# A minibinder on the helices of a tetratricopeptide repeat protein

A tyrosine projects from the first helix of the target, offering both an aromatic ring to pack against and a hydroxyl for hydrogen bonding. It belongs to the Tetratrico peptide repeat group 5 domain-containing protein from Alcaligenaceae, and it faces a 78-residue, four-helix minibinder. Every structure and outcome here is a computed prediction, not a laboratory measurement.

Target sequence: MACDVLRVLAYAQLQNNQPGNALTLLTALGYLDGLDVRSRAMKALAQLRGGAPADALATLQEGTDKGEDMPLFNLIRAQAYMKQGQTTLARAAMQRFVSTRDRAPNLSPKR

Starting binder: MSDEILRLALKIAKILSGSSSDLFEIYEDAKKEHGNPFSALRIVFRSILRTYKFKSDEDRREFIRLFREVLRVLEKSQ

Modelled complex:
């Protein structure tokens, strides 16, 4: 419950184009409860939208070092590389995003 | 500015510290239906008020005050 409130507020702030507020909330969430893979992607997205593409890449690498992965990581990497002017890396990351999205996990019954 | 939002959010989290629920799913469903993050947050707010067992009436009143203040600060940040 407690950390879910931070996550919901952060996500709403990203959707309202307030990446600074979202980043503050997600950083606190990471300290208190750790970041799950989705919340890590949200933090990286907040860093990217806030003009810190290198920080976004580092945040995703921390997850990858822990064995986390989801297609959204590669989409965010592509956008971060593009902001850095690294078009070759951006294209490669986008190709990985498309490839992993097409292999999307089996749909599970969810409520 | 960011510090104020964090301070308020942490106070809310302390009040809600005994329960597990999927507020993200409630938010996502509301956002999909209404298309507006603030409308979705208001629905999350009402869901907590209906379903969460507060330890006291004082905690419930403080939660209401804090959540309304968070919404006010976030809306002003636009």
């Amino acid at each position: 419950m407690a950390c879910d409130v931070l996550r919901v507020l952060a996500y709403a702030q990203l959707q309202n184009n307030q990446p600074g507020n979202a980043l503050t909330l997600l950083t606190a969430l990471g300290y208190l409860d750790g970041l799950d893979v989705r919340s890590r992607a949200m933090k990286a997205l907040a860093q990217l939208r806030g003009g810190a593409p290198a920080d976004a890449l580092a945040t995703l690498q921390e997850g990858t070092d822990k064995g986390e992965d989801m297609p959204l990581f590669n989409l965010i990497r592509a956008q971060a590389y593009m902001k850095q002017g690294q078009t070759t890396l951006a294209r490669a990351a986008m190709q990985r995003f498309v490839s992993t999205r097409d292999r999307a996990p089996n749909l599970s019954p969810k409520r | 500015m960011s510090d104020e939002i964090l301070r308020l959010a942490l106070k809310i989290a302390k009040i809600l510290s005994g329960s597990s629920s999927d507020l993200f799913e409630i938010y996502e469903d509301a956002k999909k239906e209404h298309g507006n993050p603030f409308s979705a947050l208001r629905i999350v707010f009402r869901s907590i008020l209906r379903t969460y067992k507060f330890k006291s009436d004082e905690d419930r009143r403080e939660f209401i005050r804090l959540f309304r203040e968070v919404l006010r600060v976030l809306e002003k940040s636009q």

Each step mutates the template, meaning the best design so far, and is judged against it. Target residues are introduced with the word "target"; all others are the binder's.

## Helix 1 and its neighbours

Step 1 is L6I/A13L/S19N. L6 rests on target T24 and A13 on target A2, while loop residue S19 grazes target M1. Following these mutations, the binder is predicted to bind far more weakly. No reliable pose emerges, so there are no contacts to show which mutation is responsible.

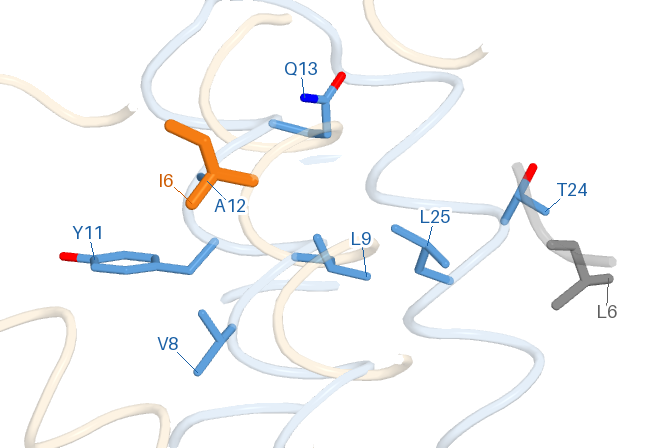
L6I laid onto the template's pose, with the old side chain gray, the new one orange and target residues, including T24 and L25, blue. These views use one predicted model apiece and draw its polar contacts as dashes; the discussion ignores those that don't recur across predictions.

Step 2 is A13G alone, removing the methyl group that meets target A2. Set against the template, this variant is a far stronger binder in the prediction, and it becomes the new template. G13 only brushes target A2 and L32, but L10 gains packing on target A28 and L32, and I5 on target T24. Some contacts from helices 2 and 3 are lost. Dropping the methyl probably lets helix 1 settle against the target helix bearing T24 and A28.

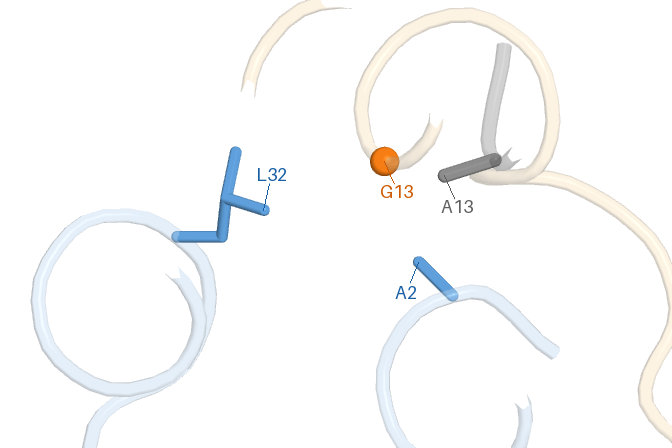
A13G beside target A2 and L32.

Step 3, I5V, shortens a side chain lying against target T24 and L25. Swapping in valine is expected to leave a far weaker binder. V5 keeps the same partners, so the contacts do not explain the drop, though isoleucine's extra carbon may fill the space better.

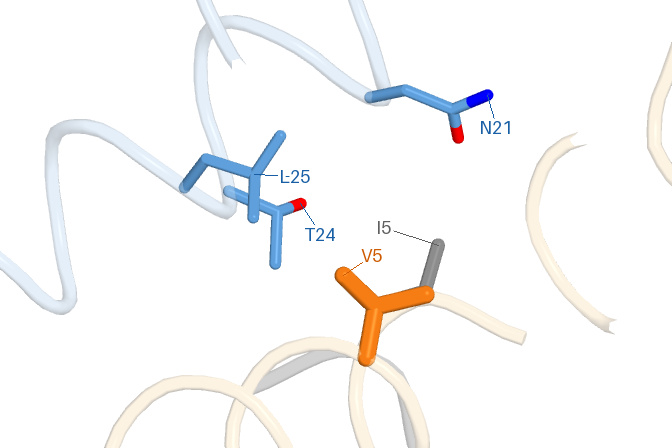
I5V with target N21, T24 and L25.

## Helix 2 and the target's tyrosine

Step 4 is F24M/E25D/R68E. F24 lies against target V8, S108, P109 and the projecting tyrosine, target Y11. Neither E25 nor R68, in helix 4, has a lasting target contact. Carrying these mutations, the binder forms a modelled interaction weaker than the template's. M24 keeps only target V8 and Y11, and S19 gains a backbone hydrogen bond to target M1. A flexible methionine may be a poor substitute for a flat ring.

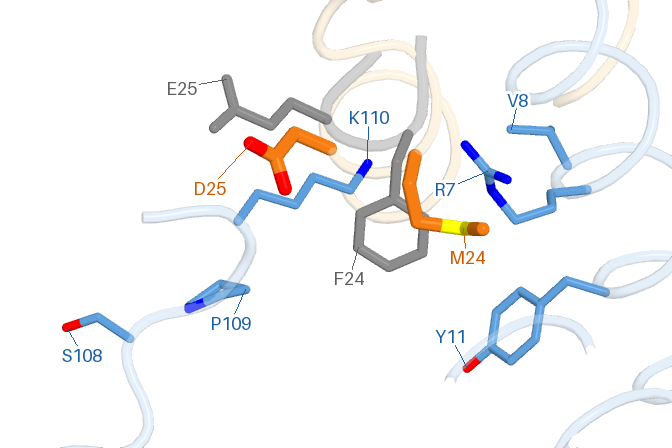
F24M/E25D near target V8, Y11, S108 and P109.

Step 5 isolates F24M, replacing that same ring on target V8 and Y11. Applied alone, it yields a far looser predicted binder. M24 meets target R7, V8 and Y11, but the binder shifts, and I5 and L10 lose the packing gained in step 2. The ring therefore seems to help position the whole binder. Why the loss is milder in step 4 is unclear.

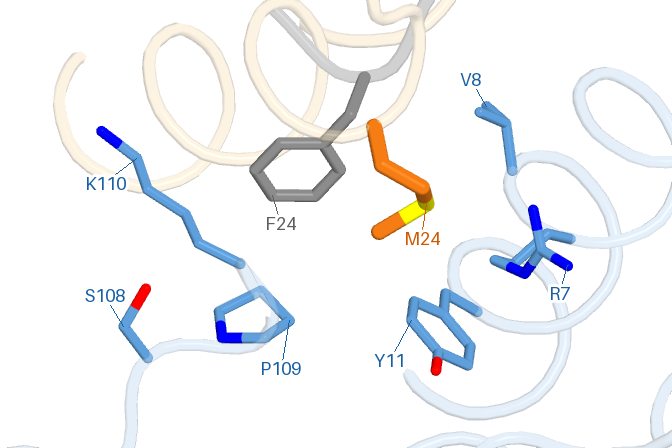
F24M with target R7, V8 and Y11.

Step 6 is L23P/F24Y/E28Q. L23 sits on target D4 and V5, F24 covers target V8 and Y11, and E28 hydrogen-bonds to that tyrosine. Next to the template, the variant is predicted to bind far worse, and it cannot be placed with confidence. Proline, which lacks a backbone NH, may disturb helix 2, and the hydroxyl on Y24 may not fit, but neither is tested alone.

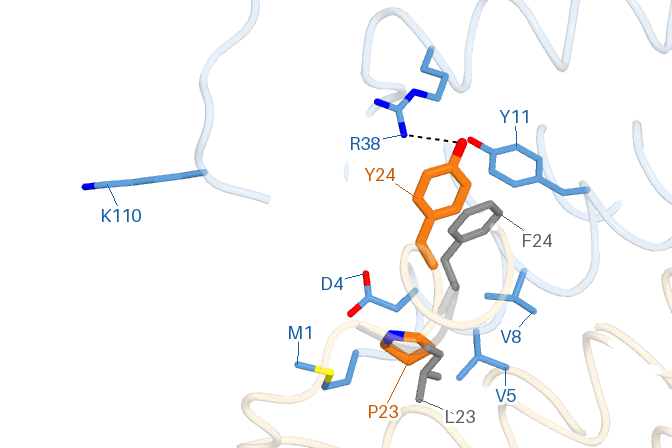
L23P/F24Y on the template's pose, near target D4, V5, V8 and Y11.

## The leucines across the binding face

Step 7 is L10M/S20V/L74F. L10 nestles among target A28, Y31 and L32, loop residue S20 skims target M1, and L74 in helix 4 meets target Q13, N21 and L25. Following these mutations, computed binding is far weaker. In a shifted pose, M10 contacts target L6 and L32, V20 grazes target D4, and F74 lies on target A12, Q13 and N16. The new shapes at 10 and 74 may not fit where the leucines sit.

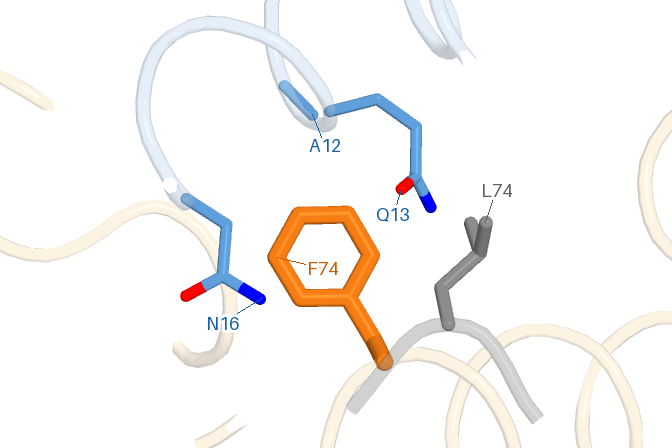
L74F with target A12, Q13 and N16, the template laid onto the variant's pose.

Step 8 is L10N/G13D/L41E. L10 occupies its patch around target Y31, G13 lies lightly by target A2 and L32, and L41 in helix 3 covers target V8, L9 and A12. Set against the template, this variant is a far weaker predicted binder. The binder moves: N10 only brushes target L32, D13 meets target A2, and E41 hydrogen-bonds to target Q13. New polar contacts probably cannot repay the lost hydrophobic packing.

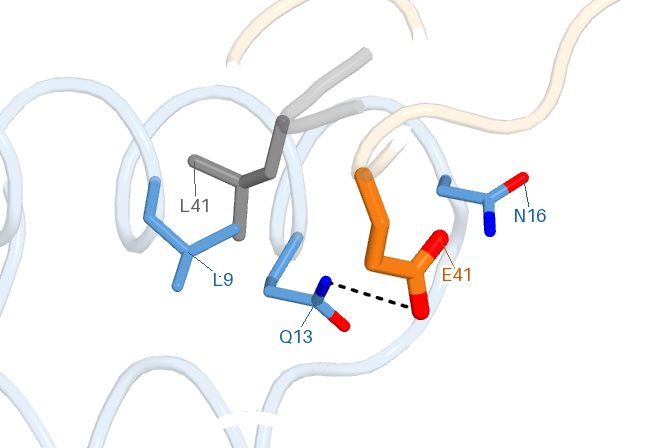
L41E with target L9, Q13 and N16, the template laid onto the variant's pose.

Step 9 is F38Q/L41E/Q78T. Beside L41 and its nonpolar patch, F38 grazes target Q13 and N16. The terminal Q78 hydrogen-bonds to target N16 and leans on target Q18. Swapping in these residues is predicted to leave a far weaker binder, with no dependable pose. Glutamate at 41 is again a suspect, since burying a charge against nonpolar side chains is costly.

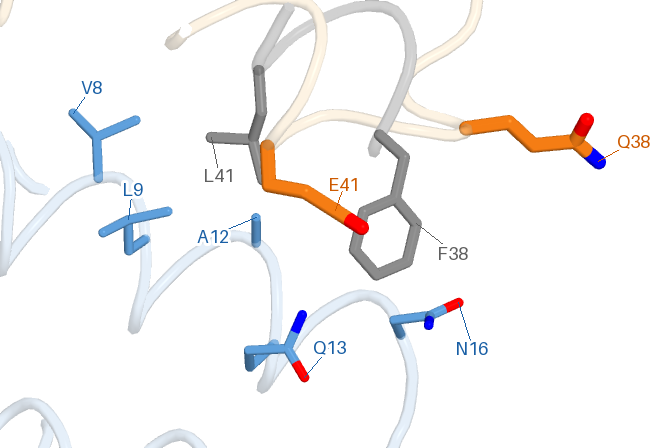
F38Q/L41E on the template's pose, near target V8, L9, A12, Q13 and N16.

## The first loop and the rim

Step 10 is S17R/D22G/K31M. In the loop, S17 has no lasting target contact and D22 skims target D4 and R111; in helix 2, K31 brushes target Q15. Carrying these mutations, the binder forms a stronger modelled interaction, and all three join A13G in the template. R17 lightly reaches target L32 and D33, G22 makes no steady contact, M31 still brushes target Q15, and I48 gains packing on target V5. Adding a positive charge near target D33 and removing a negative one near target D4 may both help, but no single mutation can take the credit.

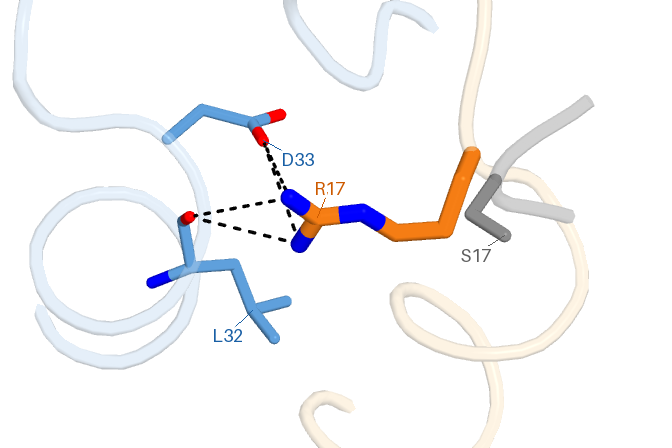
S17R beside target L32 and D33.

Step 11 is S2P/A9G/L74M. In helix 1, S2 grazes target T24, and A9 lightly meets target L6, L25, A28 and L32. L74 rests on target Q13 and N21. Applied to the template, these mutations yield a looser predicted binder. P2 presses on target T24, G9 skims target V5, L6 and L9, and M74 lies along target A12, Q13 and N16, with a backbone hydrogen bond to the last. However, I5 loses target T24 and L10 loses target A28 and L32, which may outweigh the gains.

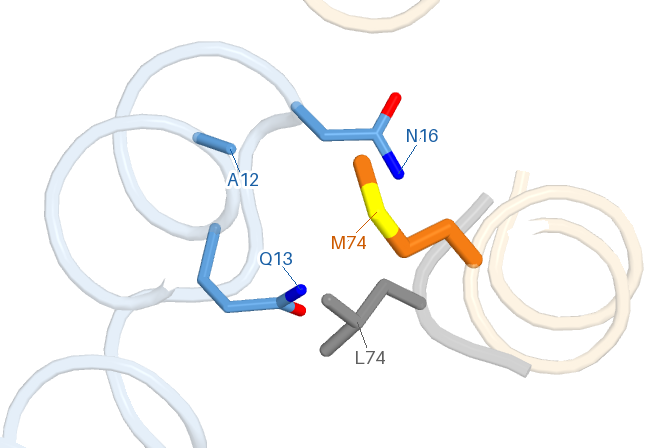
L74M with target A12, Q13 and N16, the template laid onto the variant's pose.

## The aromatic and aliphatic centre

Step 12 is F24N/Y27G/F67W. F24 now contacts target R7, V8 and Y11. Y27 spans target V8, Y11, A12 and Q15, hydrogen-bonding to the last, and F67 in helix 4 covers target V5 and L9. Next to the template, the variant is expected to bind far worse. It finds no convincing pose, plausibly because helix 2 loses both rings, although the larger W67 could contribute.

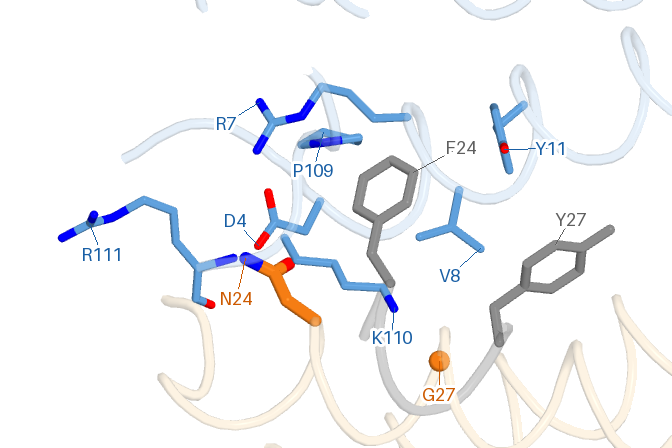
F24N/Y27G on the template's pose, near target R7, V8 and Y11.

Step 13 is L10Y/I12L/K14S, all in helix 1. L10 contacts target A28, Y31 and L32, I12 grazes target V5, and K14 lies against target L32. Following these mutations, the binder is predicted to bind far more weakly. Y10 retains only target L32, L12 brushes target A2, and S14 loses steady contact. Tyrosine may be too bulky for the leucine's place, and serine too short to replace lysine's nonpolar stem.

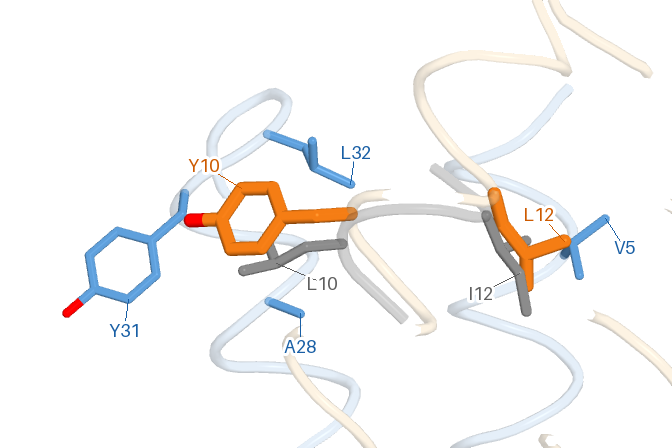
L10Y/I12L with target V5, A28, Y31 and L32.

Step 14 is E28P/L41R/L74G. E28 hydrogen-bonds to target Y11, L41 covers target V8, L9 and A12, and L74 meets target Q13 and N21. Set against the template, the variant is computed to be a far weaker binder, and its placement is uncertain. Any of the three could be at fault: proline and glycine tend to destabilize helices, and arginine brings charge to a nonpolar patch.

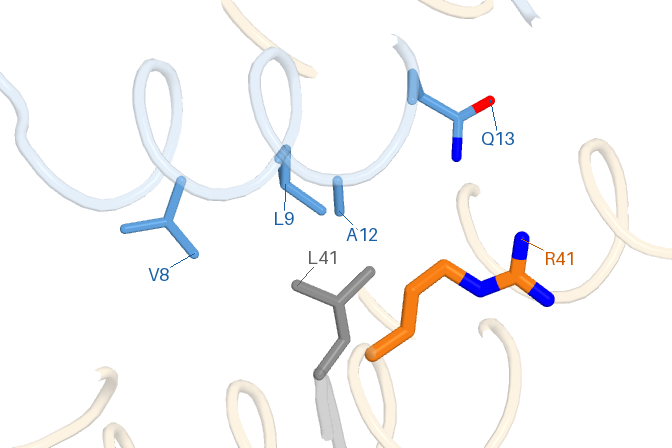
L41R on the template's pose, near target V8, L9, A12 and Q13.

Step 15 is I5M/L23V/E28L. I5 rests on target T24 and L25, L23 on target D4 and V5, and E28 bonds to target Y11. Swapping in this trio is expected to leave a far weaker binder. M5 keeps only target L25, V23 just reaches target D4 and V8, and L28 lies against target Y11 without a hydrogen bond. Poorer packing at 5 and 23 is a plausible cause, consistent with the sensitivity of position 5 in step 3.

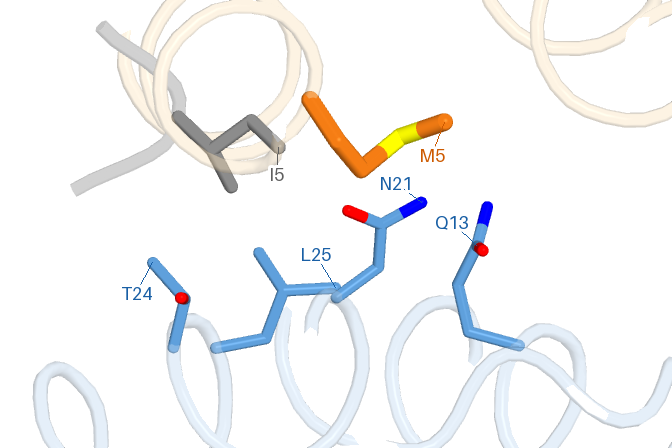
I5M with target Q13, N21, T24 and L25.

Step 16, V44Y, enlarges a helix 3 residue that only grazes target V8. Applied to the template, it yields a far looser binder in the prediction. Y44 does pack against target V8, and E28 gains a salt bridge to target R38, but the binder shifts, pulling I5 off target T24 and L10 off target A28 and L32. The ring probably acts as a wedge, improving a local contact at the expense of the wider fit.

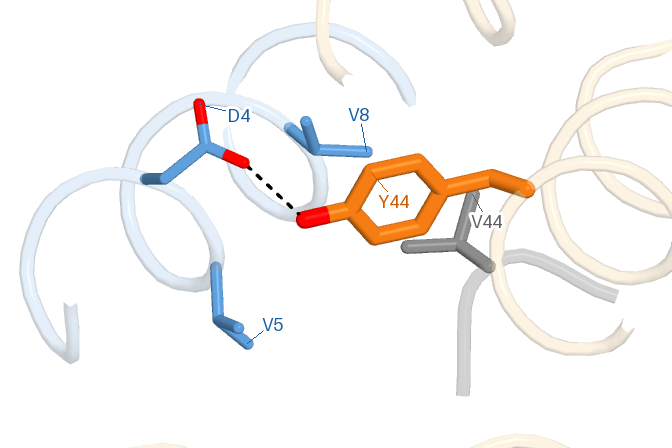
V44Y beside target D4, V5 and V8.

Step 17 is L10F/E25K/P37A. L10 sits among target A28, Y31 and L32, E25 has no stable partner on the target, and P37 in helix 3 meets target N16. Carrying these mutations, the binder forms a far weaker modelled interaction. The pose changes, with F10 on target L6 and L32, A37 on target A12, and K25 still free. Like every other replacement tried at 10, phenylalanine loses target A28 and Y31, suggesting that this patch suits leucine's shape.

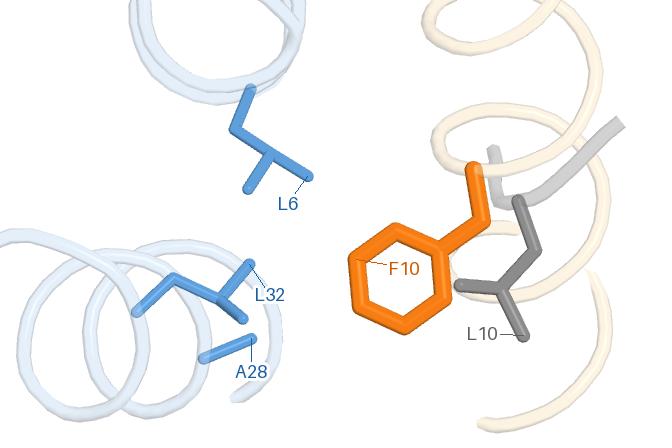
L10F with target L6, A28 and L32, the template laid onto the variant's pose.

## The polar edge and the end of helix 1

Step 18 is E25D/E28Q/S77N. E25 makes no lasting contact, while E28 hydrogen-bonds to target Y11 and S77, in helix 4, to target N21. Next to the template, the variant is predicted to bind about equally well, and it is not carried forward. D25 stays free, Q28 brushes target Y11 and Q15, and N77 skims target Q18 and N21. Both hydrogen bonds disappear, so they probably contribute little, perhaps because water competes for these groups.

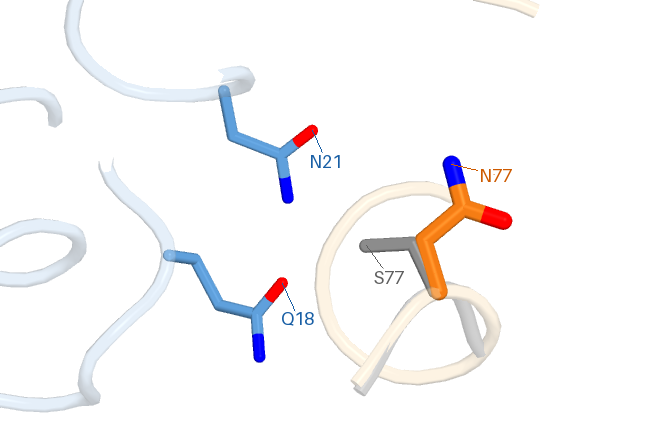
S77N beside target Q18 and N21.

Step 19 is G13A/E25D/R65E. G13 lies lightly against target C3, L6 and L32; neither E25 nor R65, in helix 4, steadily touches the target. Following these mutations, predicted binding is weaker. D25 and E65 remain free, A13 grazes target A2, V5 and L6, I5 loses target T24, and the binder's L6 and L10 lose target A28. This partly reverses step 2 and points to the restored methyl, though the other mutations may matter.

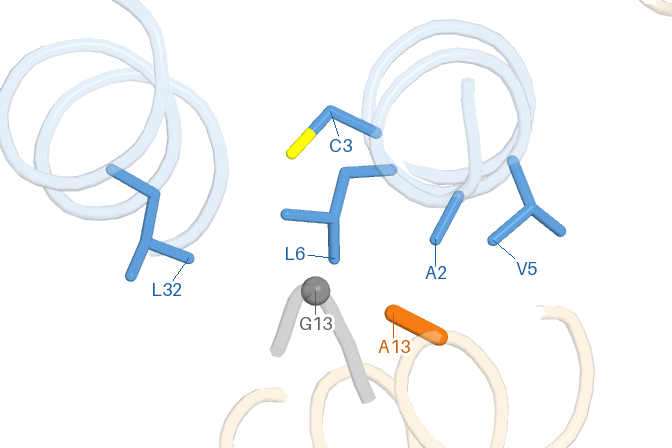
G13A with target A2, C3, V5, L6 and L32.

## The interface as a whole

The best design is the template from step 10, carrying A13G/S17R/D22G/K31M. It is predicted to bind far more strongly than the starting binder, through a confidently modelled interface.

Final binder: MSDEILRLALKIGKILRGSSSGLFEIYEDAMKEHGNPFSALRIVFRSILRTYKFKSDEDRREFIRLFREVLRVLEKSQ

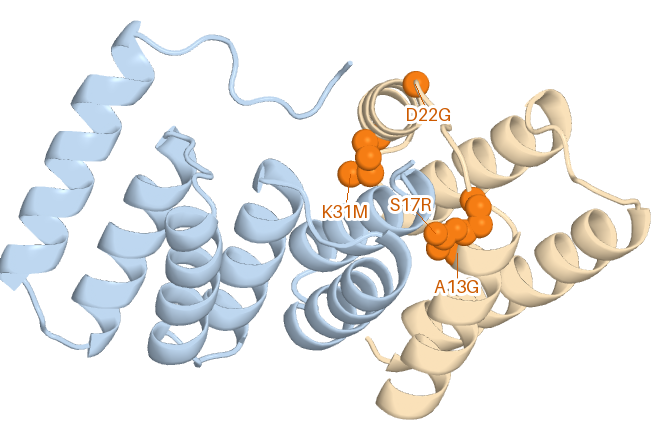
The final complex, with the target pale blue, the binder pale orange and side chains that differ from the start as orange spheres.

The predictions favor a closely seated helix 1, with isoleucine at 5 on target T24 and L25, leucine at 10 on target A28, Y31 and L32, and glycine at 13 to make room. On helix 2 they favor phenylalanine at 24 and tyrosine at 27 around target V8 and Y11. Hydrophobic L23, L41, I48 and F67 cover the stretch of target V5, V8, L9 and A12, while L74 meets target Q13 and N21. Single mutations support the choices at 5, 13 and 24; the others rest on contacts and combined mutations.

At the rim, the predictions favor R17, G22 and M31 as a set, and they tolerate losing the hydrogen bonds at 28 and 77. They disfavor a bulky ring at 44, along with combinations that put charge at 41, put proline in helix 2 or strip its rings. They repeatedly disfavor variants that gain new contacts while drawing I5 and L10 away from their partners on the target.